Designing a nanobody against an ArsR-type helix-turn-helix protein

A methionine on one of the target's helices sits in the middle of this binding site, with a histidine and a pair of arginines nearby. The target is an HTH arsR-type domain-containing protein from Planctomycetota, and the binder is a nanobody. All structures and binding effects here come from computer prediction, not from experiments.

Target sequence: MAKAGRAAFREQAQGFGLLSDPTRLGILSLLAKGPKNVTALCQALGLKQPTVSHHLGLLRMGRLVVGTRQGKAVVYTTDRASLKALASALGKMMPK

Starting nanobody: QVQLQESGGGLVQAGGSLRLSCAASGHTSSIDLVGWFRQAPGKEREFVGAILWKEGLTSYADSVKDRFTISRDNAKNTVYLEMNNLKPEDTAVYYCAAARKLGSDYTKPEGYDYWGQGTQVTVSS

Predicted complex (target, then binder):
Amino acid sequence: MAKAGRAAFREQAQGFGLLSDPTRLGILSLLAKGPKNVTALCQALGLKQPTVSHHLGLLRMGRLVVGTRQGKAVVYTTDRASLKALASALGKMMPK
Amino acid sequence: QVQLQESGGGLVQAGGSLRLSCAASGHTSSIDLVGWFRQAPGKEREFVGAILWKEGLTSYADSVKDRFTISRDNAKNTVYLEMNNLKPEDTAVYYCAAARKLGSDYTKPEGYDYWGQGTQVTVSS
């Protein structure tokens, strides 16, 4: 069993784990429509700021979202390359 | 108060492996994030990687992501940095650091509240 193969699956497993939560999927779906700050995400999801901020922290650390400071607020966008990499990985697992 | 103690440093030949430990003591339930940094002579302290204490989510600097692995042992309140395929460029003092809250600047030393004293890693060619 090659260490390189398990290391590649570890990174994919972490990415898919980030996608396995309804709140995080909701955040990513909203950000796919355009940049949003935490207040807009809270309003759209009907969730309190500590909850949304926690999930944003996880997504940011996992490099699925990017936060950019604009004055006092941070504006979030998706990391398209990282999401495409996960989609590609999943596609390779489909039977043909 | 949280105290951090690194161990496991030493001399290793290029291509070799080494595992560093960061043992946390004190009020460890307050820790959200543990990070690893390194500082080579004449250089600034550089982010290596981090792990969320509760969730186990990891993030790595691009220069090490294929060779280094961070893990946590819940029973020992210890975080590990497993370093494989070591290169002379990895020679540095390695520091563990802990933060009470994951912030936007987790890749910078300013994002951390507690620091260990460091452990030397030397990779010979």
């Amino acid at each position: 069993m090659a260490k390189a193969g398990r290391a590649a699956f570890r990174e994919q497993a972490q990415g898919f784990g980030l996608l396995s939560d309804p709140t995080r999927l909701g955040i990513l779906s909203l950000l796919a429509k355009g940049p949003k700050n935490v207040t807009a995400l809270c309003q759209a999801l009907g969730l309190k700021q500590p909850t949304v901020s926690h999930h944003l922290g996880l997504l940011r650390m996992g490099r699925l979202v990017v936060g950019t400071r604009q004055g006092k607020a941070v504006v979030y966008t998706t990391d398209r390359a990282s999401l495409k990499a996960l989609a590609s990985a999943l596609g390779k697992m489909m039977p043909k | 108060q949280v105290q951090l103690q690194e161990s496991g440093g030493g001399l290793v030949q290029a291509g070799g492996s080494l595992r560093l430990s960061c043992a946390a003591s004190g009020h460890t339930s307050s820790i959200d994030l543990v990070g690893w940094f390194r500082q080579a002579p004449g250089k600034e302290r550089e982010f290596v990687g981090a792990i969320l204490w509760k969730e186990g989510l990891t993030s790595y600097a691009d220069s090490v992501k294929d060779r280094f692995t961070i893990s946590r042992d819940n029973a020992k309140n210890t975080v590990y940095l497993e370093m494989n395929n070591l290169k002379p460029e990895d020679t540095a003092v390695y520091y563990c650091a802990a933060a009470r809250k994951l912030g936007s600047d987790y890749t910078k030393p300013e994002g951390y509240d507690y620091w260990g004293q460091g452990t030397q890693v030397t990779v010979s060619s």

Numbering runs sequentially along each chain, not by an antibody scheme. At the start, the binder's L33 (CDR1), L52, L57 and S59 (CDR2), and L102 and Y106 (CDR3) gather around that methionine, the target's M61. Each mutant is built on the running best and compared with it.

Mutant 1. Shown here is the binder carrying L to M at position 52 and Y to R at position 106, which is predicted to underperform the running best by a wide margin. Both original residues rest against the target's M61, and the mutant has no reliable pose. Putting arginine near the target's R60 may be unfavorable, but neither replacement is tested alone.

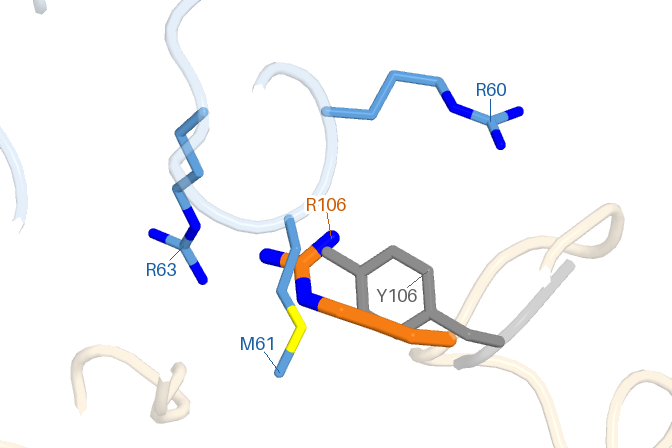
Y to R at position 106 beside the target's R60, M61 and R63, with the old side chain gray, the new one orange and target residues blue. Dashes in these pictures mark polar contacts in a single prediction; the text follows the consensus of the predictions, so the two can differ.

Mutant 2. Introduce L to F at position 57 and G to Y at position 103, and what you get is a decline in predicted binding. The binder's F57 keeps the leucine's contacts with the target's Q14 and L18 but loses L58 and M61, while Y103 retains a backbone hydrogen bond to the target's R60. The binder's L102 also leaves M61, so poorer coverage of the methionine is a plausible cause.

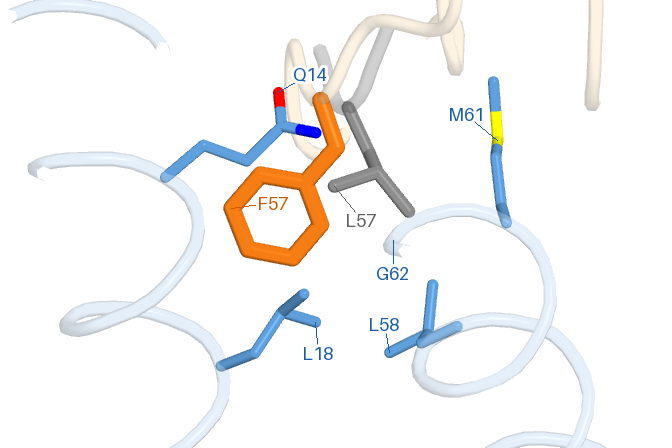
L to F at position 57, with the target's Q14, L18, L58 and M61.

Mutant 3. Introduced into the running best, T to D at position 107 produces a predicted gain in binding. This CDR3 threonine has no steady partner, whereas the aspartate forms a salt bridge with the target's R60. The binder's K101 and L102 also pick up the target's H54, although CDR2 gives up some contacts. Pairing opposite charges seems to anchor CDR3, and D107 is carried forward.

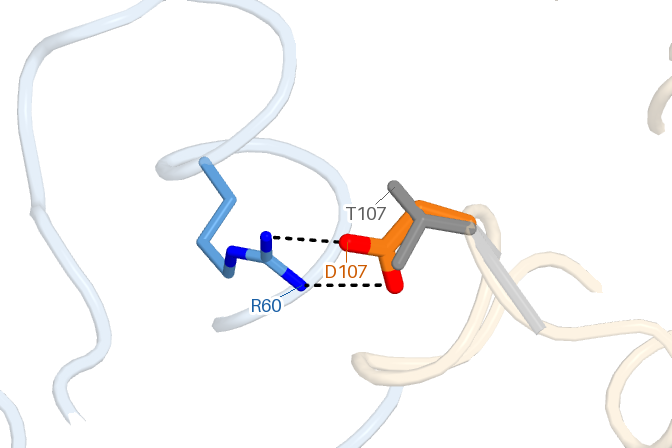
T to D at position 107 and the target's R60, with the old binder laid onto the new pose.

Mutant 4. With L to D at position 102, the binder is predicted to underperform the running best. The leucine lies across the target's H54, G57, L58 and M61, but the aspartate only grazes H54. The binder's S104 also loses its backbone bonds to the target's S53. This largely nonpolar patch probably offers a charge little in return for shedding water.

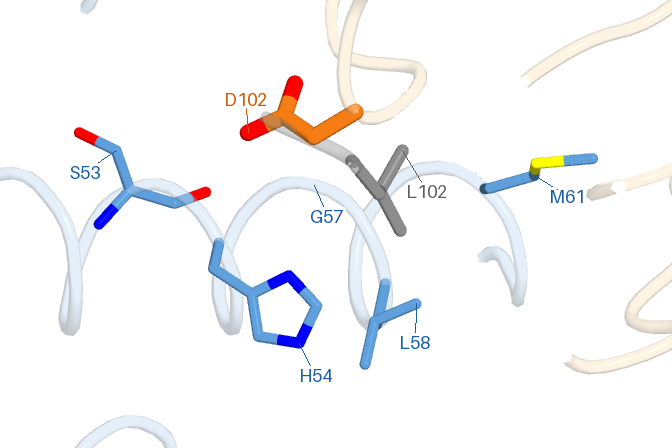
L to D at position 102, with the target's H54, G57, L58 and M61.

Mutant 5. Introduce S to V at position 59 and predicted binding falls sharply. Both side chains touch the target's M61, but the pose shifts: CDR2 gains contacts with the target's Q14 and L18 while CDR3 loses contacts with H54 and S53. The branched valine may be too bulky here.

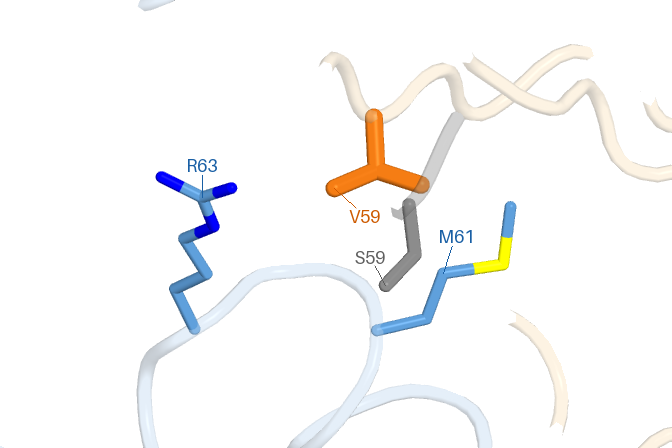
S to V at position 59, beside the target's M61 and R63.

Mutant 6. Together, S to G at position 104 and D to T at position 107 produce a large predicted loss. The serine's hydrogen bonds to the target's S53 and R60 disappear, as does the aspartate's salt bridge to R60. CDR3 appears to lose its anchors, though the share due to each replacement is unknown.

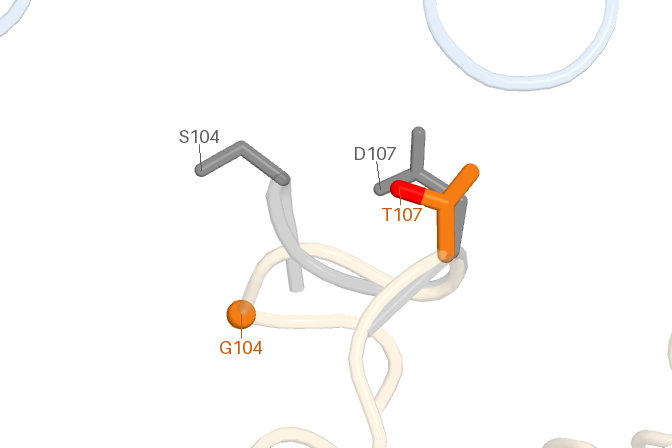
S to G at position 104 and D to T at position 107, with the old binder laid onto the new pose.

Mutant 7. Carrying D to G at position 32, the binder roughly matches the running best in predicted binding. This CDR1 aspartate only brushes the target's H54 and the glycine has no steady contact, so there seems little to lose.

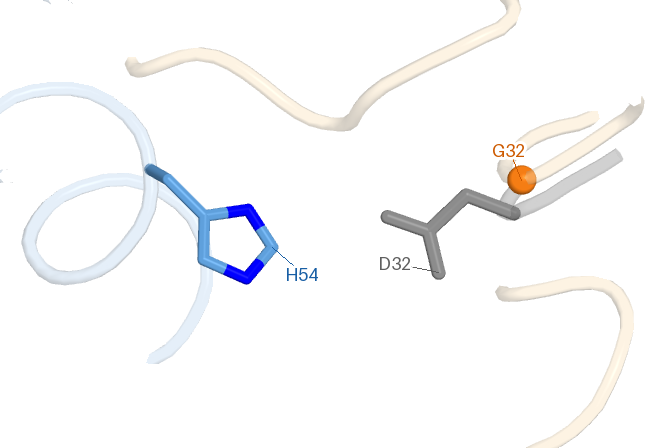
D to G at position 32, near the target's H54.

Mutant 8. Introduce E to P at position 55 and you get no real shift in predicted binding. The CDR2 glutamate has no lasting contact in the running best, and proline merely skims the target's Q14. The position appears peripheral.

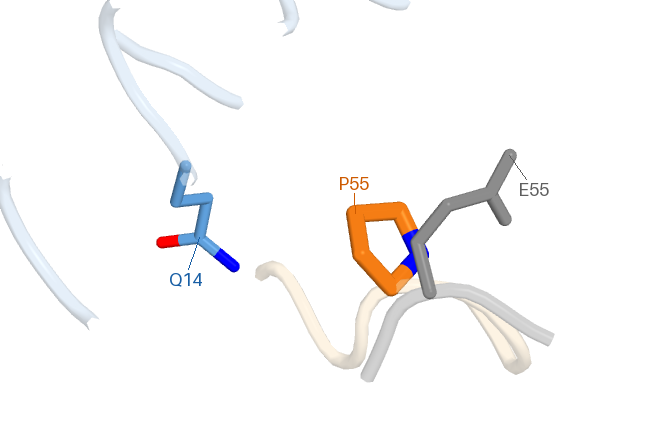
E to P at position 55, near the target's Q14.

Mutant 9. Introduced into the running best, G to Y at position 103 and K to L at position 108 produce a predicted gain. Where glycine makes only glancing contact, the tyrosine ring settles against the target's P50, S53 and H54. The leucine has no steady partner, but it removes a positive charge near the target's R69. Added packing and reduced repulsion could both help, and both replacements are kept.

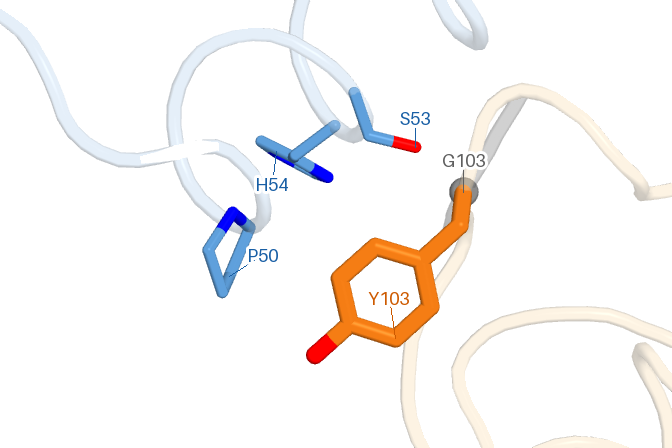
G to Y at position 103, with the target's P50, S53 and H54.

Mutant 10. The binder carrying L to M at position 52 and Y to S at position 106 is predicted to fall far below the running best. Its M52 still touches the target's M61 and adds L58, but S106 abandons most of the tyrosine's packing against G57, R60 and M61, and the pose moves. Losing the ring is a reasonable suspect, although mutant 1 also contains M52, so the effects remain entangled.

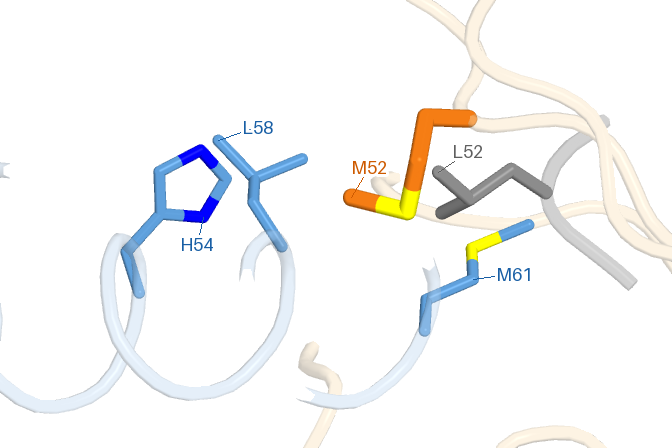
L to M at position 52, with the target's H54, L58 and M61.

Mutant 11. Introduce L to I at position 102 and Y to H at position 103, and predicted binding stays about level. Isoleucine preserves the leucine's contacts with the target's H54, G57, L58 and M61, as suits a similar nonpolar side chain. Histidine makes lighter contact than tyrosine, so close packing at position 103 seems dispensable in this combination.

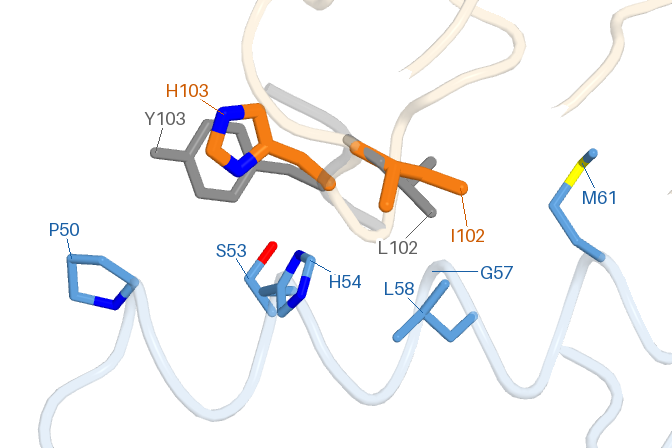
L to I at position 102 and Y to H at position 103, with the target's P50, S53, H54, L58 and M61.

Mutant 12. On its own, L to F at position 52 produces a large predicted loss. The leucine sits against the target's M61, and with phenylalanine no dependable pose emerges. The ring may not fit, which would suggest that shape matters here as well as hydrophobicity.

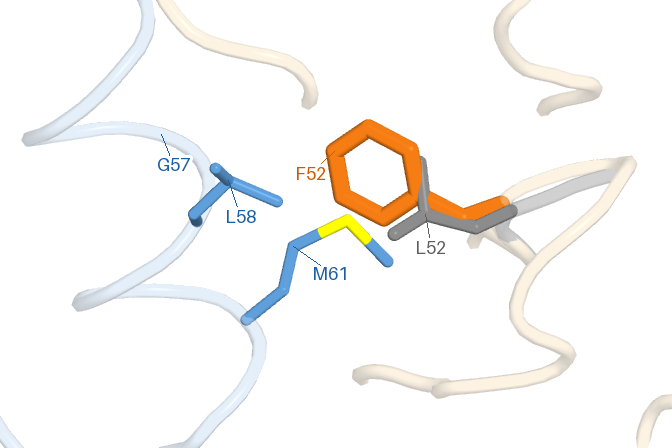
L to F at position 52 near the target's G57, L58 and M61, with the mutant laid onto the earlier pose.

Mutant 13. With L to I at position 57 and T to R at position 58, the binder is predicted to underperform the running best badly. Isoleucine keeps the target's M61 but trades G62 for Q14. Position 58 switches its backbone hydrogen bond from the target's R63 to Q14, and the new arginine lies near the target's R10. Altered packing and charge repulsion may both contribute.

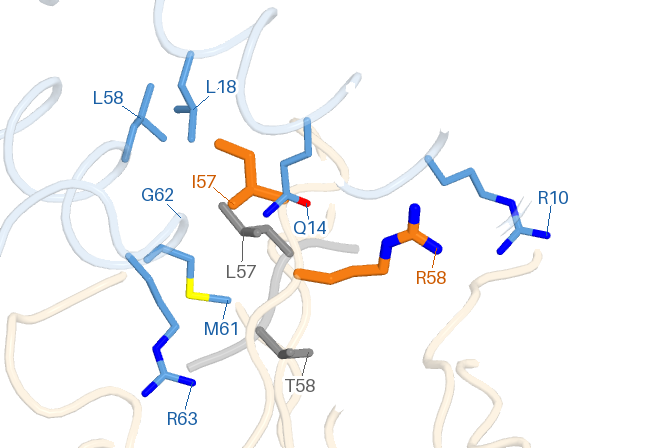
L to I at position 57 and T to R at position 58, with the target's R10, Q14, M61, G62 and R63.

Mutant 14. Introduce Y to G at position 103 and D to T at position 107, and the result is a predicted decline. These reversions remove the packing on the target's P50, S53 and H54 and the salt bridge to R60. The binder's L108 remains, but does not make up for them.

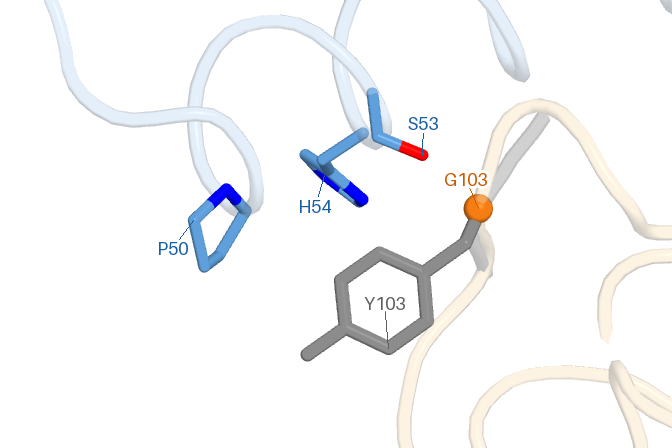
Y to G at position 103, with the target's P50, S53 and H54.

Mutant 15. Introduced together, L to I at position 57 and Y to L at position 103 produce a steep predicted loss. The binder's I57 again exchanges the target's G62 for Q14, while L103 makes only light contact around P50, S53 and H54. Mutant 13 shares the isoleucine, which casts suspicion on its branching close to the backbone without isolating it.

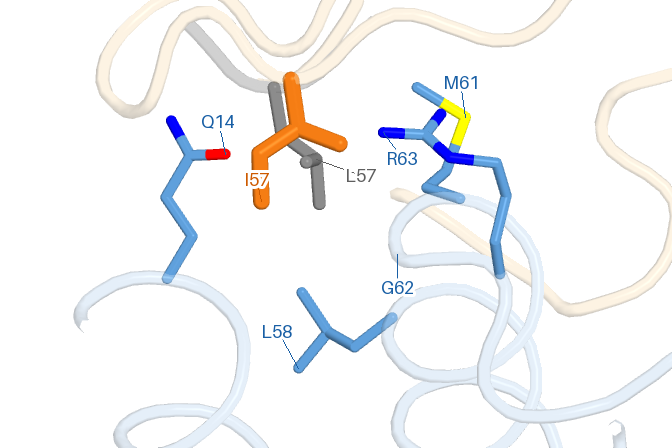
L to I at position 57, with the target's Q14, M61 and G62.

Mutant 16. Here the binder carries E to G at position 55 and S to A at position 104, and is predicted to outperform the running best. Position 55 hardly reaches the target's Q14 either way. Alanine gives up the serine's side-chain hydrogen bonds to the target's S53 and Y76, keeps the backbone bonds to S53 and R60, and adds packing against L56. A methyl group may suit that spot, though the glycine could contribute too. Both replacements are kept.

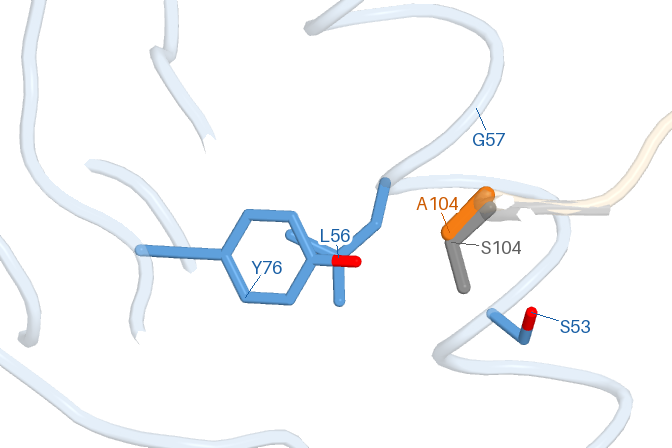
S to A at position 104, with the target's S53, L56 and Y76.

Mutant 16 is the best design overall, with a confidently modelled interface and far better predicted binding than the start. It carries G55, Y103, A104, D107 and L108.

Final nanobody: QVQLQESGGGLVQAGGSLRLSCAASGHTSSIDLVGWFRQAPGKEREFVGAILWKGGLTSYADSVKDRFTISRDNAKNTVYLEMNNLKPEDTAVYYCAAARKLYADYDLPEGYDYWGQGTQVTVSS

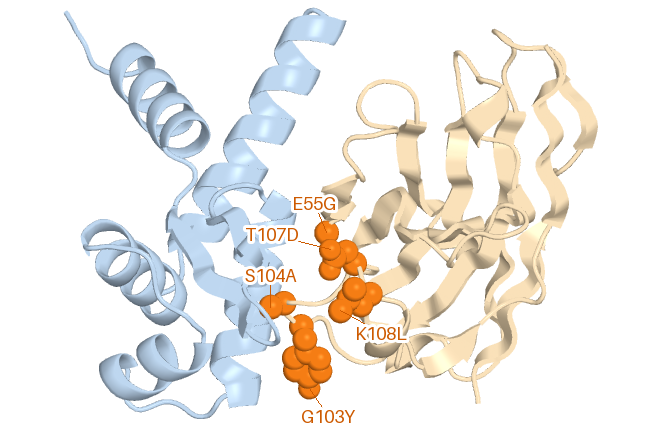
The final complex, with the target pale blue, the binder pale orange and side chains that differ from the start as orange spheres.

The predictions favor a close-fitting, mostly nonpolar surround for the target's M61: binder leucines at 33, 52 and 57, a small serine at 59, leucine or isoleucine at 102, and tyrosine at 106. Along the same helix, they favor aspartate at binder position 107 to meet the target's R60, and a small residue at 104 whose backbone bonds to the target's S53 and R60. Tyrosine at 103 and a neutral residue at 108 do well together, while positions 32 and 55 appear tolerant.

The predictions disfavor phenylalanine at binder position 52, valine at 59 and aspartate at 102. Judging from paired replacements only, they also argue against changing the binder's L57 or Y106, and against placing positive charges beside the target's arginines.